Designing a minibinder against a UBC core domain

The target is a UBC core domain-containing protein from Pentapetalae.

Target sequence: MLLYLGLMIHHGMEFSEDYPNKPPTVRFVSRMFHPNIYADGSICLDILQNQWSPIYDVAAILTSIQSLLCDPNPNSPANSEAARMFSESKREYNRRVREVVEQSWTAD

Starting binder: MSKKKKRIKEFLEKIADFLESIIEELLQKLRDKGNDLSEEDEEPIQIVLTLGEIITFLKAIIEDIEEEEEN

Predicted structure:
């Protein structure tokens, strides 16, 4: 099912003809509740924006994304509600993350 | 922490560690290719992103269990 979801819906990473001069577009396909992820699934991450370099490869991009998932950046709030909860109550934040994931499972 | 919650936490930690090891293996394969990527590499990229979402969910549960215990 996981592979089907990735193959049937769309890519998480799209490369333009200007790549590697411009960063790829990266978007989570599942609904996320995370301080640095916008409602449309796009990611507020400096190397995908102003700090892009053509030297970065896909593995570097993915490594930075994995690090961001684990350690939210308070200086790049894309979801102000998630950012507030993360700083004020990790318990409420973790509960909301679980609810959003559970809702994405039942919405399918 | 009750023994049931402790066992659940340990189980989830093992699952998260396993998924992280899969991600690192996939990342290494992608690193070995550098910029020599093809359409076949779309699937490993998607898998890494999806596993990252799953790990985030598991860690939210683990941290909630840990916050119920003060040790």
């Amino acid at each position: 099912m996981l592979l089907y979801l990735g193959l049937m819906i769309h890519h998480g990473m799209e490369f333009s003809e200007d790549y590697p001069n411009k960063p790829p577009t990266v978007r989570f396909v599942s609904r996320m509740f995370h301080p640095n992820i916008y409602a449309d699934g796009s990611i507020c991450l400096d190397i995908l924006q102003n700090q892009w370099s053509p030297i970065y490869d896909v593995a570097a991009i993915l490594t930075s994304i994995q690090s961001l998932l684990c350690d939210p950046n308070p200086n790049s709030p894309a979801n102000s509600e998630a950012a507030r909860m993360f700083s004020e109550s990790k318990r409420e934040y973790n509960r909301r993350v679980r609810e959003v994931v559970e809702q994405s499972w039942t919405a399918d | 922490m009750s023994k049931k919650k402790k066992r659940i936490k340990e189980f989830l930690e093992k699952i998260a560690d396993f998924l992280e090891s899969i991600i690192e293996e996939l990342l290494q394969k992608l690193r070995d290719k550098g910029n020599d990527l093809s359409e076949e590499d779309e699937e490993p990229i998607q898998i890494v992103l999806t596993l990252g979402e799953i790990i985030t969910f598991l860690k939210a549960i683990i941290e909630d269990i840990e916050e119920e215990e003060e040790n």

Every structure here is a computed model of the two proteins together, and every binding outcome is a prediction, not a measurement.

1. The starting binder is our baseline. Its R31, in the first helix, rests on target A59, and its E68, in the second, forms a salt bridge with target R91. True or false: R31Y with E68A would cost some binding. Prediction: true, and the loss is large. The variant finds no reliable docked position, so there are no new contacts to inspect. The rigid tyrosine ring or the missing negative charge could be responsible.

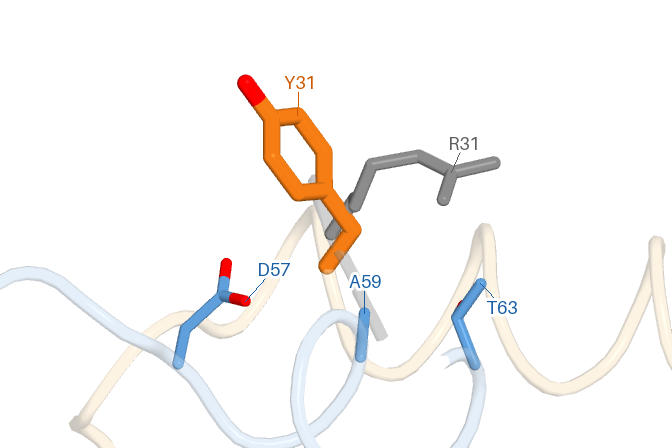
R31Y near target D57, A59 and T63, with the old side chain gray, the new one orange and the target's residues blue. Dashes in these pictures mark polar contacts in a single prediction; a bond that most other predictions lack is treated as absent in the text.

2. Binder N35, in the loop between the helices, hydrogen-bonds to target Y19, while E68 pairs with target R91. Claim: the N35H and E68D variant is a better binder. Agree or disagree? Prediction: agree, it binds better. H35 keeps the hydrogen bond, adds another to the backbone of target P54, and lies against Y19, P20 and D57. D68 retains its salt bridge, and binder D64 gains one with target R95. Histidine plausibly helps by offering both a flat ring and polar atoms, though either swap may contribute. Both enter the baseline.

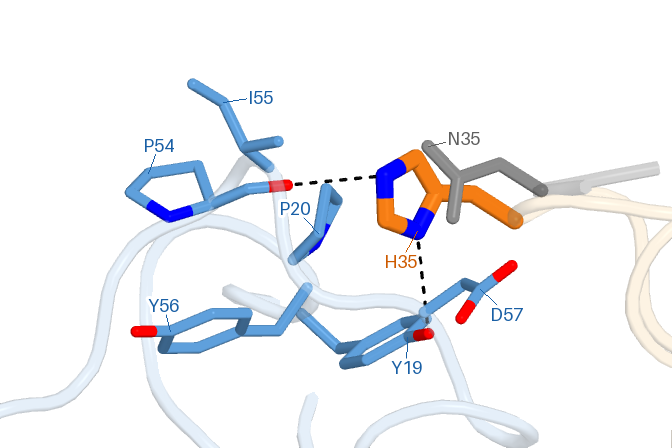
N35H among target Y19, P20, P54 and D57.

3. Along the second helix, binder E53 lies against target F28 and M32, and F57 against target R98, V101, E102 and W105. Could E53R with F57Y cost the binder some grip? Prediction: no, the grip tightens. R53 stretches over target S30, M32 and V101, hydrogen-bonding to S104 and the backbone of target R31. Y57 preserves the ring's contacts and adds a hydrogen bond to E102. Each seems to combine packing with a well-placed hydrogen-bond donor, and both carry forward.

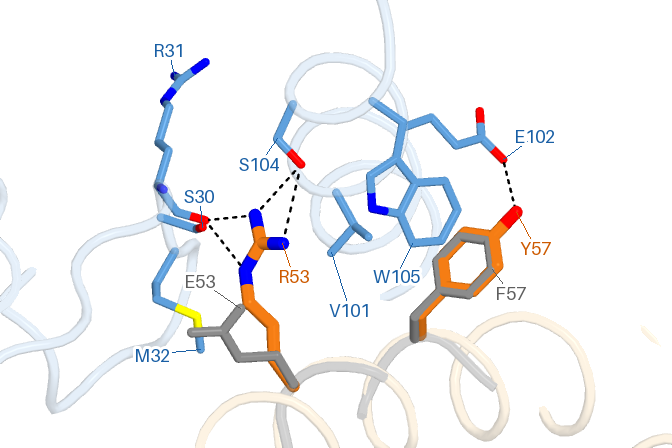
E53R and F57Y with target S30, R31, M32, V101, E102, S104 and W105.

4. Binder L30, in the first helix, only grazes target V58, A59 and L62. L49, in the second, sits against target F28, L62 and I65. How do L30W and L49F alter recognition? Prediction: recognition worsens, and the baseline stays. W30 meets V58 and L62, while F49 trades I65 for G12, M13 and V26. Binder I45 loses target L62, and R53 loses its backbone hydrogen bond. The added bulk may be displacing useful neighbors.

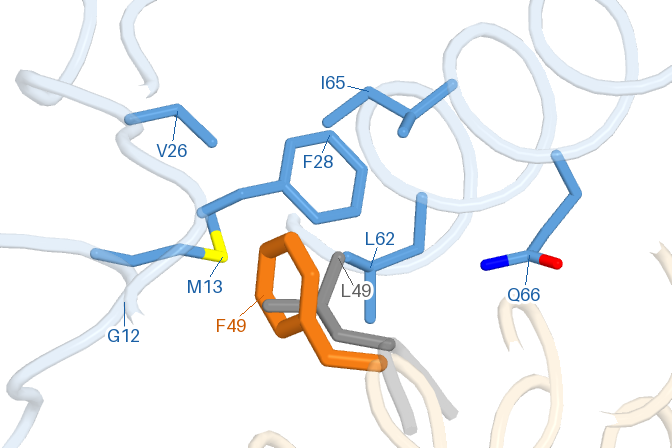
L49F with target G12, M13, V26, F28, L62 and I65.

5. Binder Y57 packs against the target's last helix and hydrogen-bonds to E102, while binder I61 leans on target R98. Is there any binding benefit from Y57F with I61M? Prediction: none, the pair is a liability. F57 touches the same residues but has no hydroxyl for E102, and M61 still meets R98. The lost hydrogen bond is a likely cause, although methionine may share the blame.

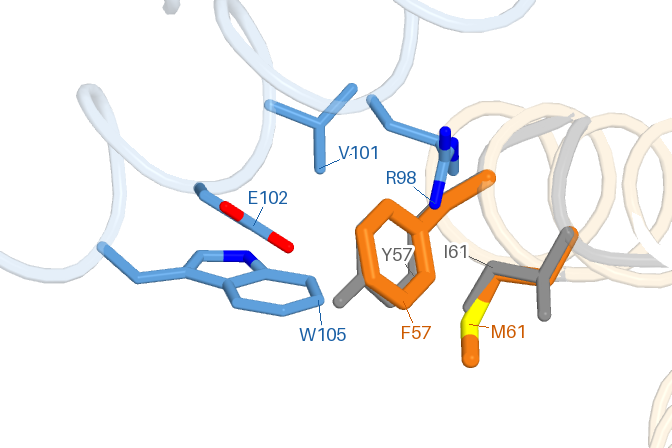
Y57F and I61M beside target R98, V101, E102 and W105.

6. Binder L27, in the first helix, covers target A59 and L62. A60, in the second, nestles against target N94, V97 and R98. Do L27R and A60Q leave binding intact? Prediction: no, they impair it badly. R27 hydrogen-bonds to target T63 and Q66 but gives up A59, and Q60 loses R98. The new bonds apparently cannot make up for putting a charge on a hydrophobic patch, crowding alanine's spot, or both.

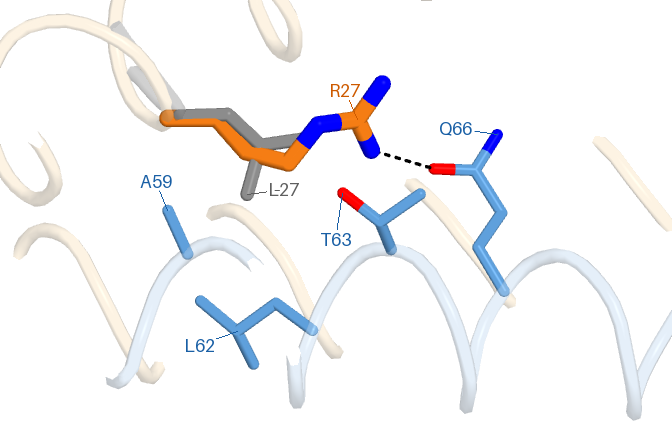
L27R near target A59, L62, T63 and Q66.

7. Binder L49 occupies the hydrophobic patch of target F28, L62 and I65, and D64 forms salt bridges with target R91, R95 and R98. True or false: L49K with D64E would weaken binding. Prediction: true, and severely. No dependable complex emerges. Burying lysine's charge among nonpolar side chains is the obvious suspect, though the longer acid at 64 may also hurt.

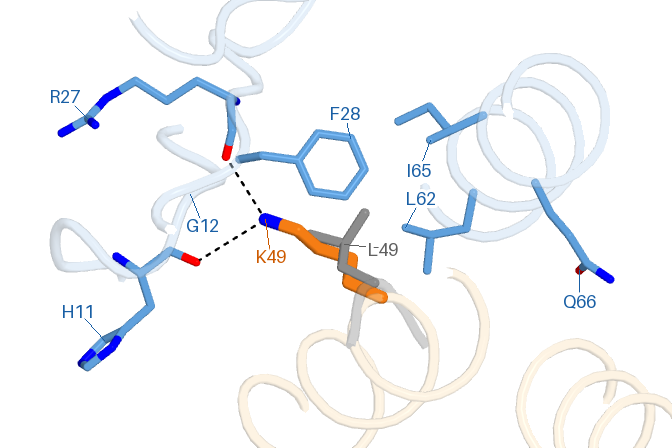
L49K with target F28, L62, I65 and neighboring residues.

8. In the second helix, binder V48 touches target L62 and Q66, with a backbone hydrogen bond to Q66, and E63 hydrogen-bonds to target N94. Claim: the V48L and E63N variant beats the baseline. Agree or disagree? Prediction: disagree, it binds far worse. L48 keeps L62 and the hydrogen bond but stops packing against Q66, and N63 hardly reaches N94. Binder L49 also loses target F28 and I65, suggesting that the helix sits less well.

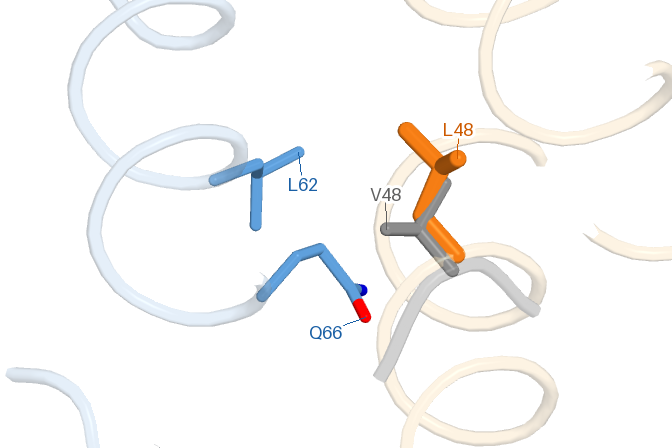
V48L beside target L62 and Q66.

9. Binder R31 rests on target A59, and G52, in the second helix, just brushes target Q66 and L69. Could R31M with G52N loosen the binder's hold? Prediction: yes, by a lot. M31 still meets A59, and N52 contacts both Q66 and L69, hydrogen-bonding to Q66. Meanwhile binder V48 loses its own bond to Q66, and T56 comes off target L69. The contacts don't readily explain so large a drop, but both variants that replace binder R31 fare very poorly.

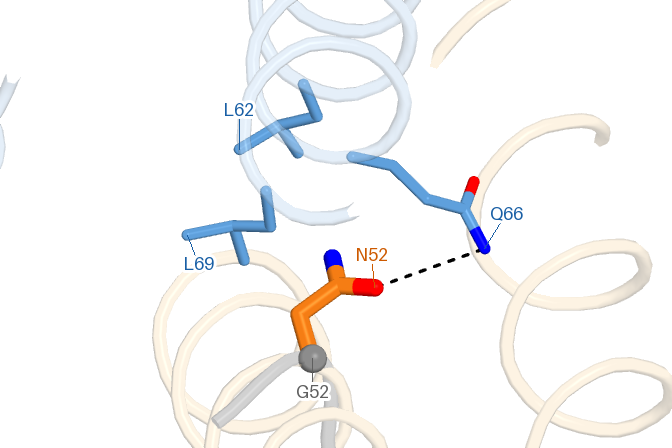
G52N near target L62, Q66 and L69.

10. Binder R53 spans target S30, M32 and V101 and bonds to S104 and the target R31 backbone. Binder A60 sits against target N94, V97 and R98. How do R53K and A60V change recognition? Prediction: it worsens sharply. K53 manages only a hydrogen bond to S30, so positive charge alone seems a poor substitute for arginine's broad, flat tip. V60 keeps alanine's partners, but its branching may push the helix outward, since binder L49 and T56 both lose contacts.

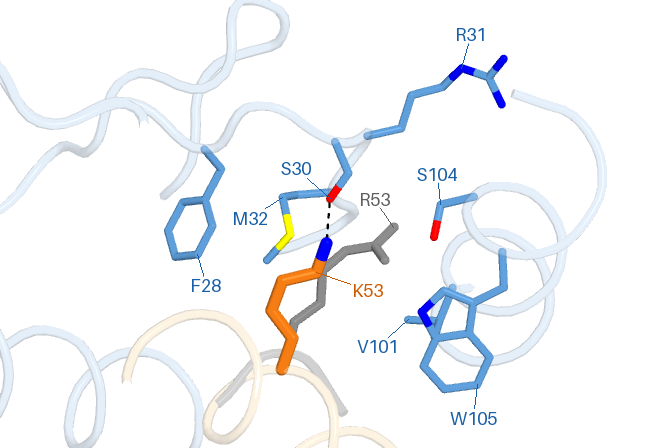
R53K with target S30, R31, M32, V101 and S104.

11. Binder L27 covers target A59 and L62, while Y57 engages target R98, V101, E102 and W105. Does binding gain anything from L27I with Y57R? Prediction: no, it suffers heavily. I27 retains both partners, but R57 holds only V101, and binder R53 loses part of its network. Removing the aromatic ring looks the more damaging change, though isoleucine's different shape cannot be cleared.

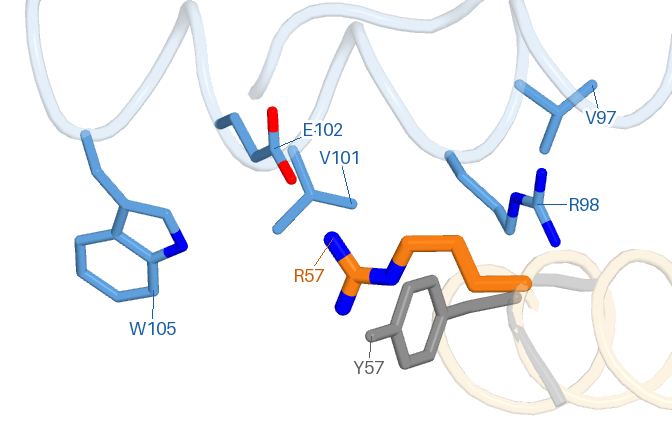
Y57R near target R98, V101, E102 and W105.

12. Near opposite ends of the second helix, binder E39 touches target Y4 and L7, and E63 lies against target N94 and hydrogen-bonds to it. Do E39Q and E63D leave binding intact? Prediction: yes, essentially untouched. Q39 has no lasting target contact, and D63 only skims K90 and N94. These outlying interactions appear to contribute little. With nothing gained, the baseline stands.

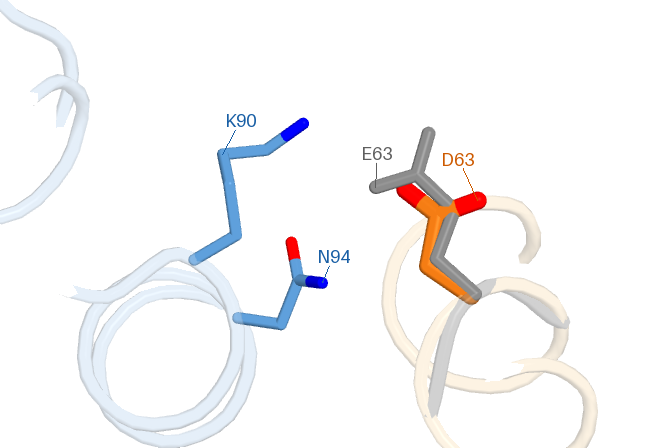
E63D beside target K90 and N94.

13. Binder L37, in the loop, packs against target F15 and V58, and D64 pairs with target R91, R95 and R98. True or false: L37F with D64E would cost some binding. Prediction: true, binding drops. F37 keeps F15 but loses V58. E64 contacts N94 and the backbone of R95, yet only its salt bridge to R98 survives. The shorter aspartate probably centers its charge better among the arginines, though the loop swap may matter too.

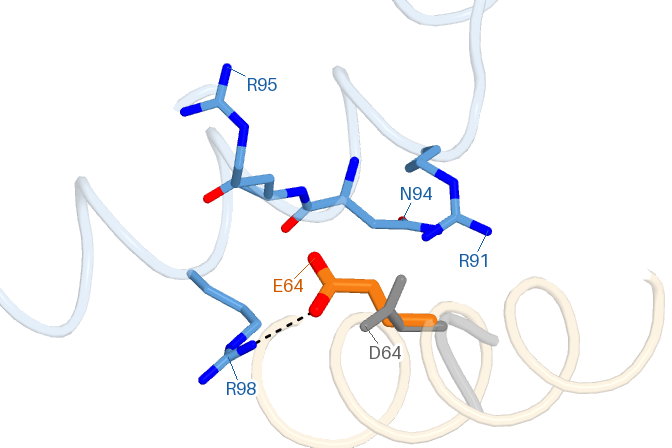
D64E among target R91, N94, R95 and R98.

14. Binder R53 links the target's S30 to M32 loop with V101 and S104, and binder I61 leans on target R98. Claim: R53N with I61L makes a better binder. Agree or disagree? Prediction: disagree, it binds worse. L61 still meets R98, but N53 makes only glancing contact with V101 and S104, and binder I45 and L49 shed hydrophobic contacts. Asparagine is probably too short to bridge the gap.

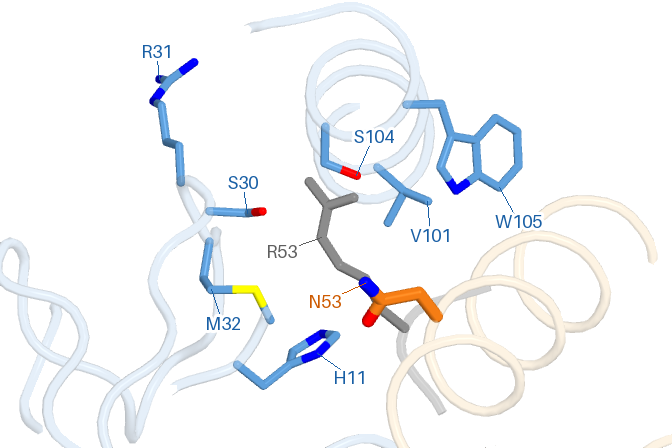
R53N with target S30, R31, M32, V101 and S104.

15. Binder E39 touches target Y4 and L7, and L49 sits on target F28, L62 and I65. Could E39A with L49F cost some grip? Prediction: yes, the grip loosens. A39 lets go of the target. F49 adds M13 and V26 to leucine's partners, but binder V48, R53 and T56 each lose an interaction. Since losing E39's contacts seemed harmless in variant 12, suspicion falls on the ring at 49, which may be too bulky.

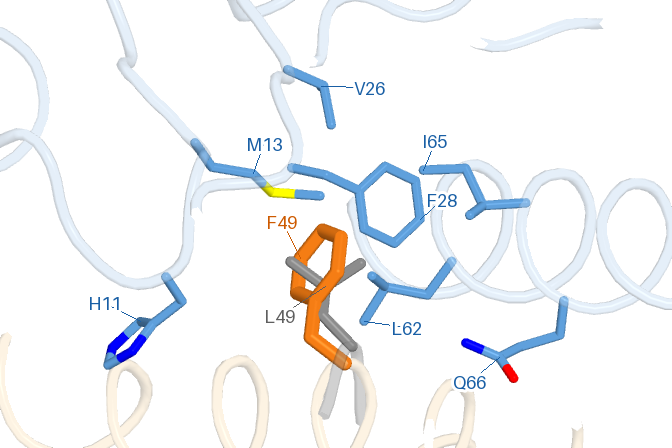
L49F among target M13, V26, F28, L62 and I65.

16. In the second helix, binder E42 lies against target M8 and H11, and G52 scarcely reaches target Q66 and L69. How do E42M and G52L affect recognition? Prediction: recognition improves. M42 settles against H11 and F15, and L52 against Q66 and L69. Methionine suits a phenylalanine neighbor, while leucine fills space that glycine left empty and generally favors a helix. Together they apparently outweigh some lost contacts, including binder V48's hydrogen bond to target Q66. Both join the baseline.

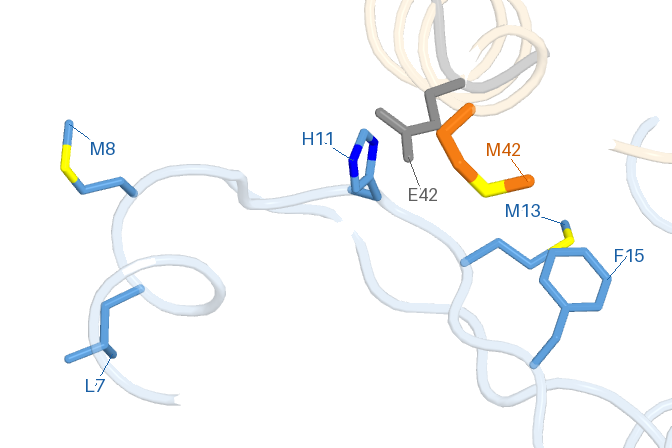
E42M near target M8, H11, M13 and F15.

17. Binder E43, in the second helix, grazes target H11, while Y57 packs against target R98, V101, E102 and W105. Any benefit from E43Q with Y57R? Prediction: none, binding is weaker. Q43 makes no stable contact. R57 reaches only V97 and V101, and binder R53 loses V101 and its bond to S104. As E43 had so little to lose, the missing tyrosine is again the likelier cause.

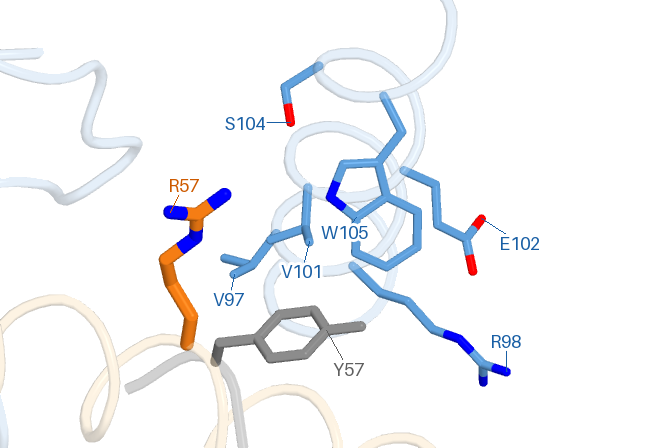
Y57R with target V97, R98, V101, E102 and W105.

18. In this baseline, binder L49 contacts target G12, V26, F28 and L62, while I54, on the same helix, has no regular partner on the target. Do L49M and I54Q leave binding intact? Prediction: yes, it is about the same, so neither is adopted. M49 keeps all but G12, and Q54 only brushes target W105. Flexible, nonpolar methionine seems able to adapt to leucine's space.

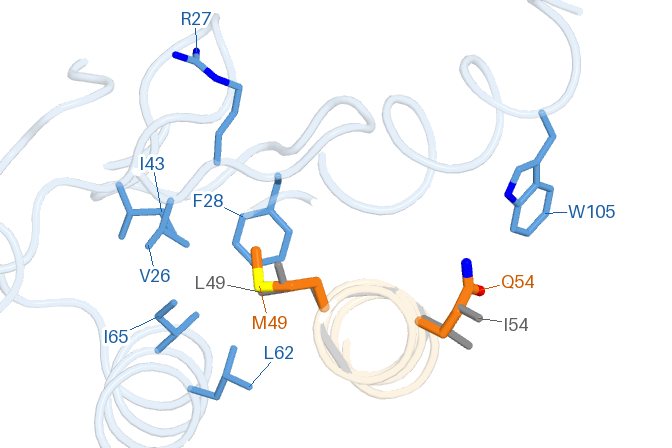
L49M and I54Q with target V26, F28, L62 and W105.

19. Binder L49 sits against target G12, V26, F28 and L62, and I61 against target R98. True or false: L49M with I61L would cost some binding. Prediction: false, binding is retained, and the baseline stays. M49 again drops only G12, and L61 keeps R98. Binder H35 exchanges its hydrogen bond to target Y19 for one to the backbone of Y56. Leucine's apparent harmlessness at 61 points to R53N as the trouble in variant 14.

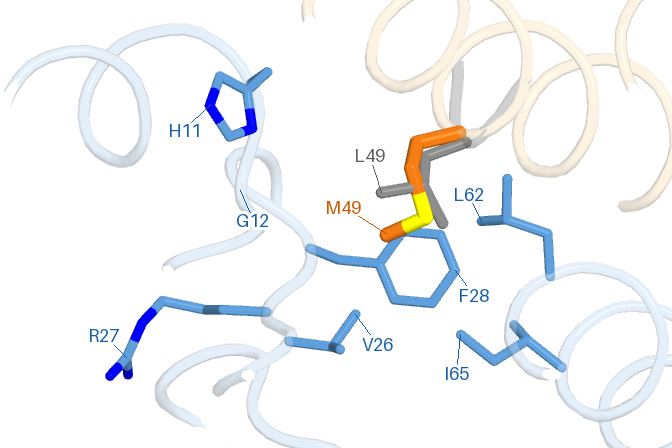
L49M near target G12, V26, F28 and L62.

The best design is variant 16, which carries N35H, E42M, G52L, E53R, F57Y and E68D. Its interface is modeled with confidence, and it is predicted to bind far better than the starting binder.

Final binder: MSKKKKRIKEFLEKIADFLESIIEELLQKLRDKGHDLSEEDMEPIQIVLTLLRIITYLKAIIEDIEEDEEN

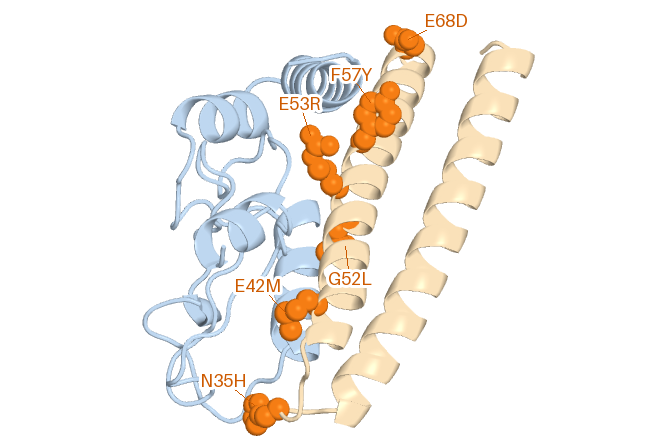
The final complex, with the target pale blue, the binder pale orange and the side chains that differ from the start as orange spheres.

So what does this target want? Because the swaps come in pairs, each preference is an inference. Across the hydrophobic surface around target F15, F28, V58, L62 and L69, the predictions favor nonpolar side chains of moderate size: binder L27, L37, M42, I45, V48, L49 and L52. Position 49 accepts methionine, but variants with phenylalanine or lysine there fare worse.

Around that surface, they favor residues that both pack and hydrogen-bond: binder H35 at target Y19 and P54, R53 between the target's S30 to M32 loop and S104, and Y57 at target E102 and W105. Facing target R91, R95 and R98, they favor acids, with aspartate at 64 and 68 and glutamate at 67. Binder positions 39, 54 and 63 look more forgiving, and 61 takes isoleucine or leucine.

The predictions argue against replacing binder R31, shortening R53, removing Y57's ring or hydroxyl, enlarging A60 or lengthening D64. They also discourage charges in the hydrophobic patch, and extra bulk or new hydrogen bonds that come at the expense of neighboring side chains' packing.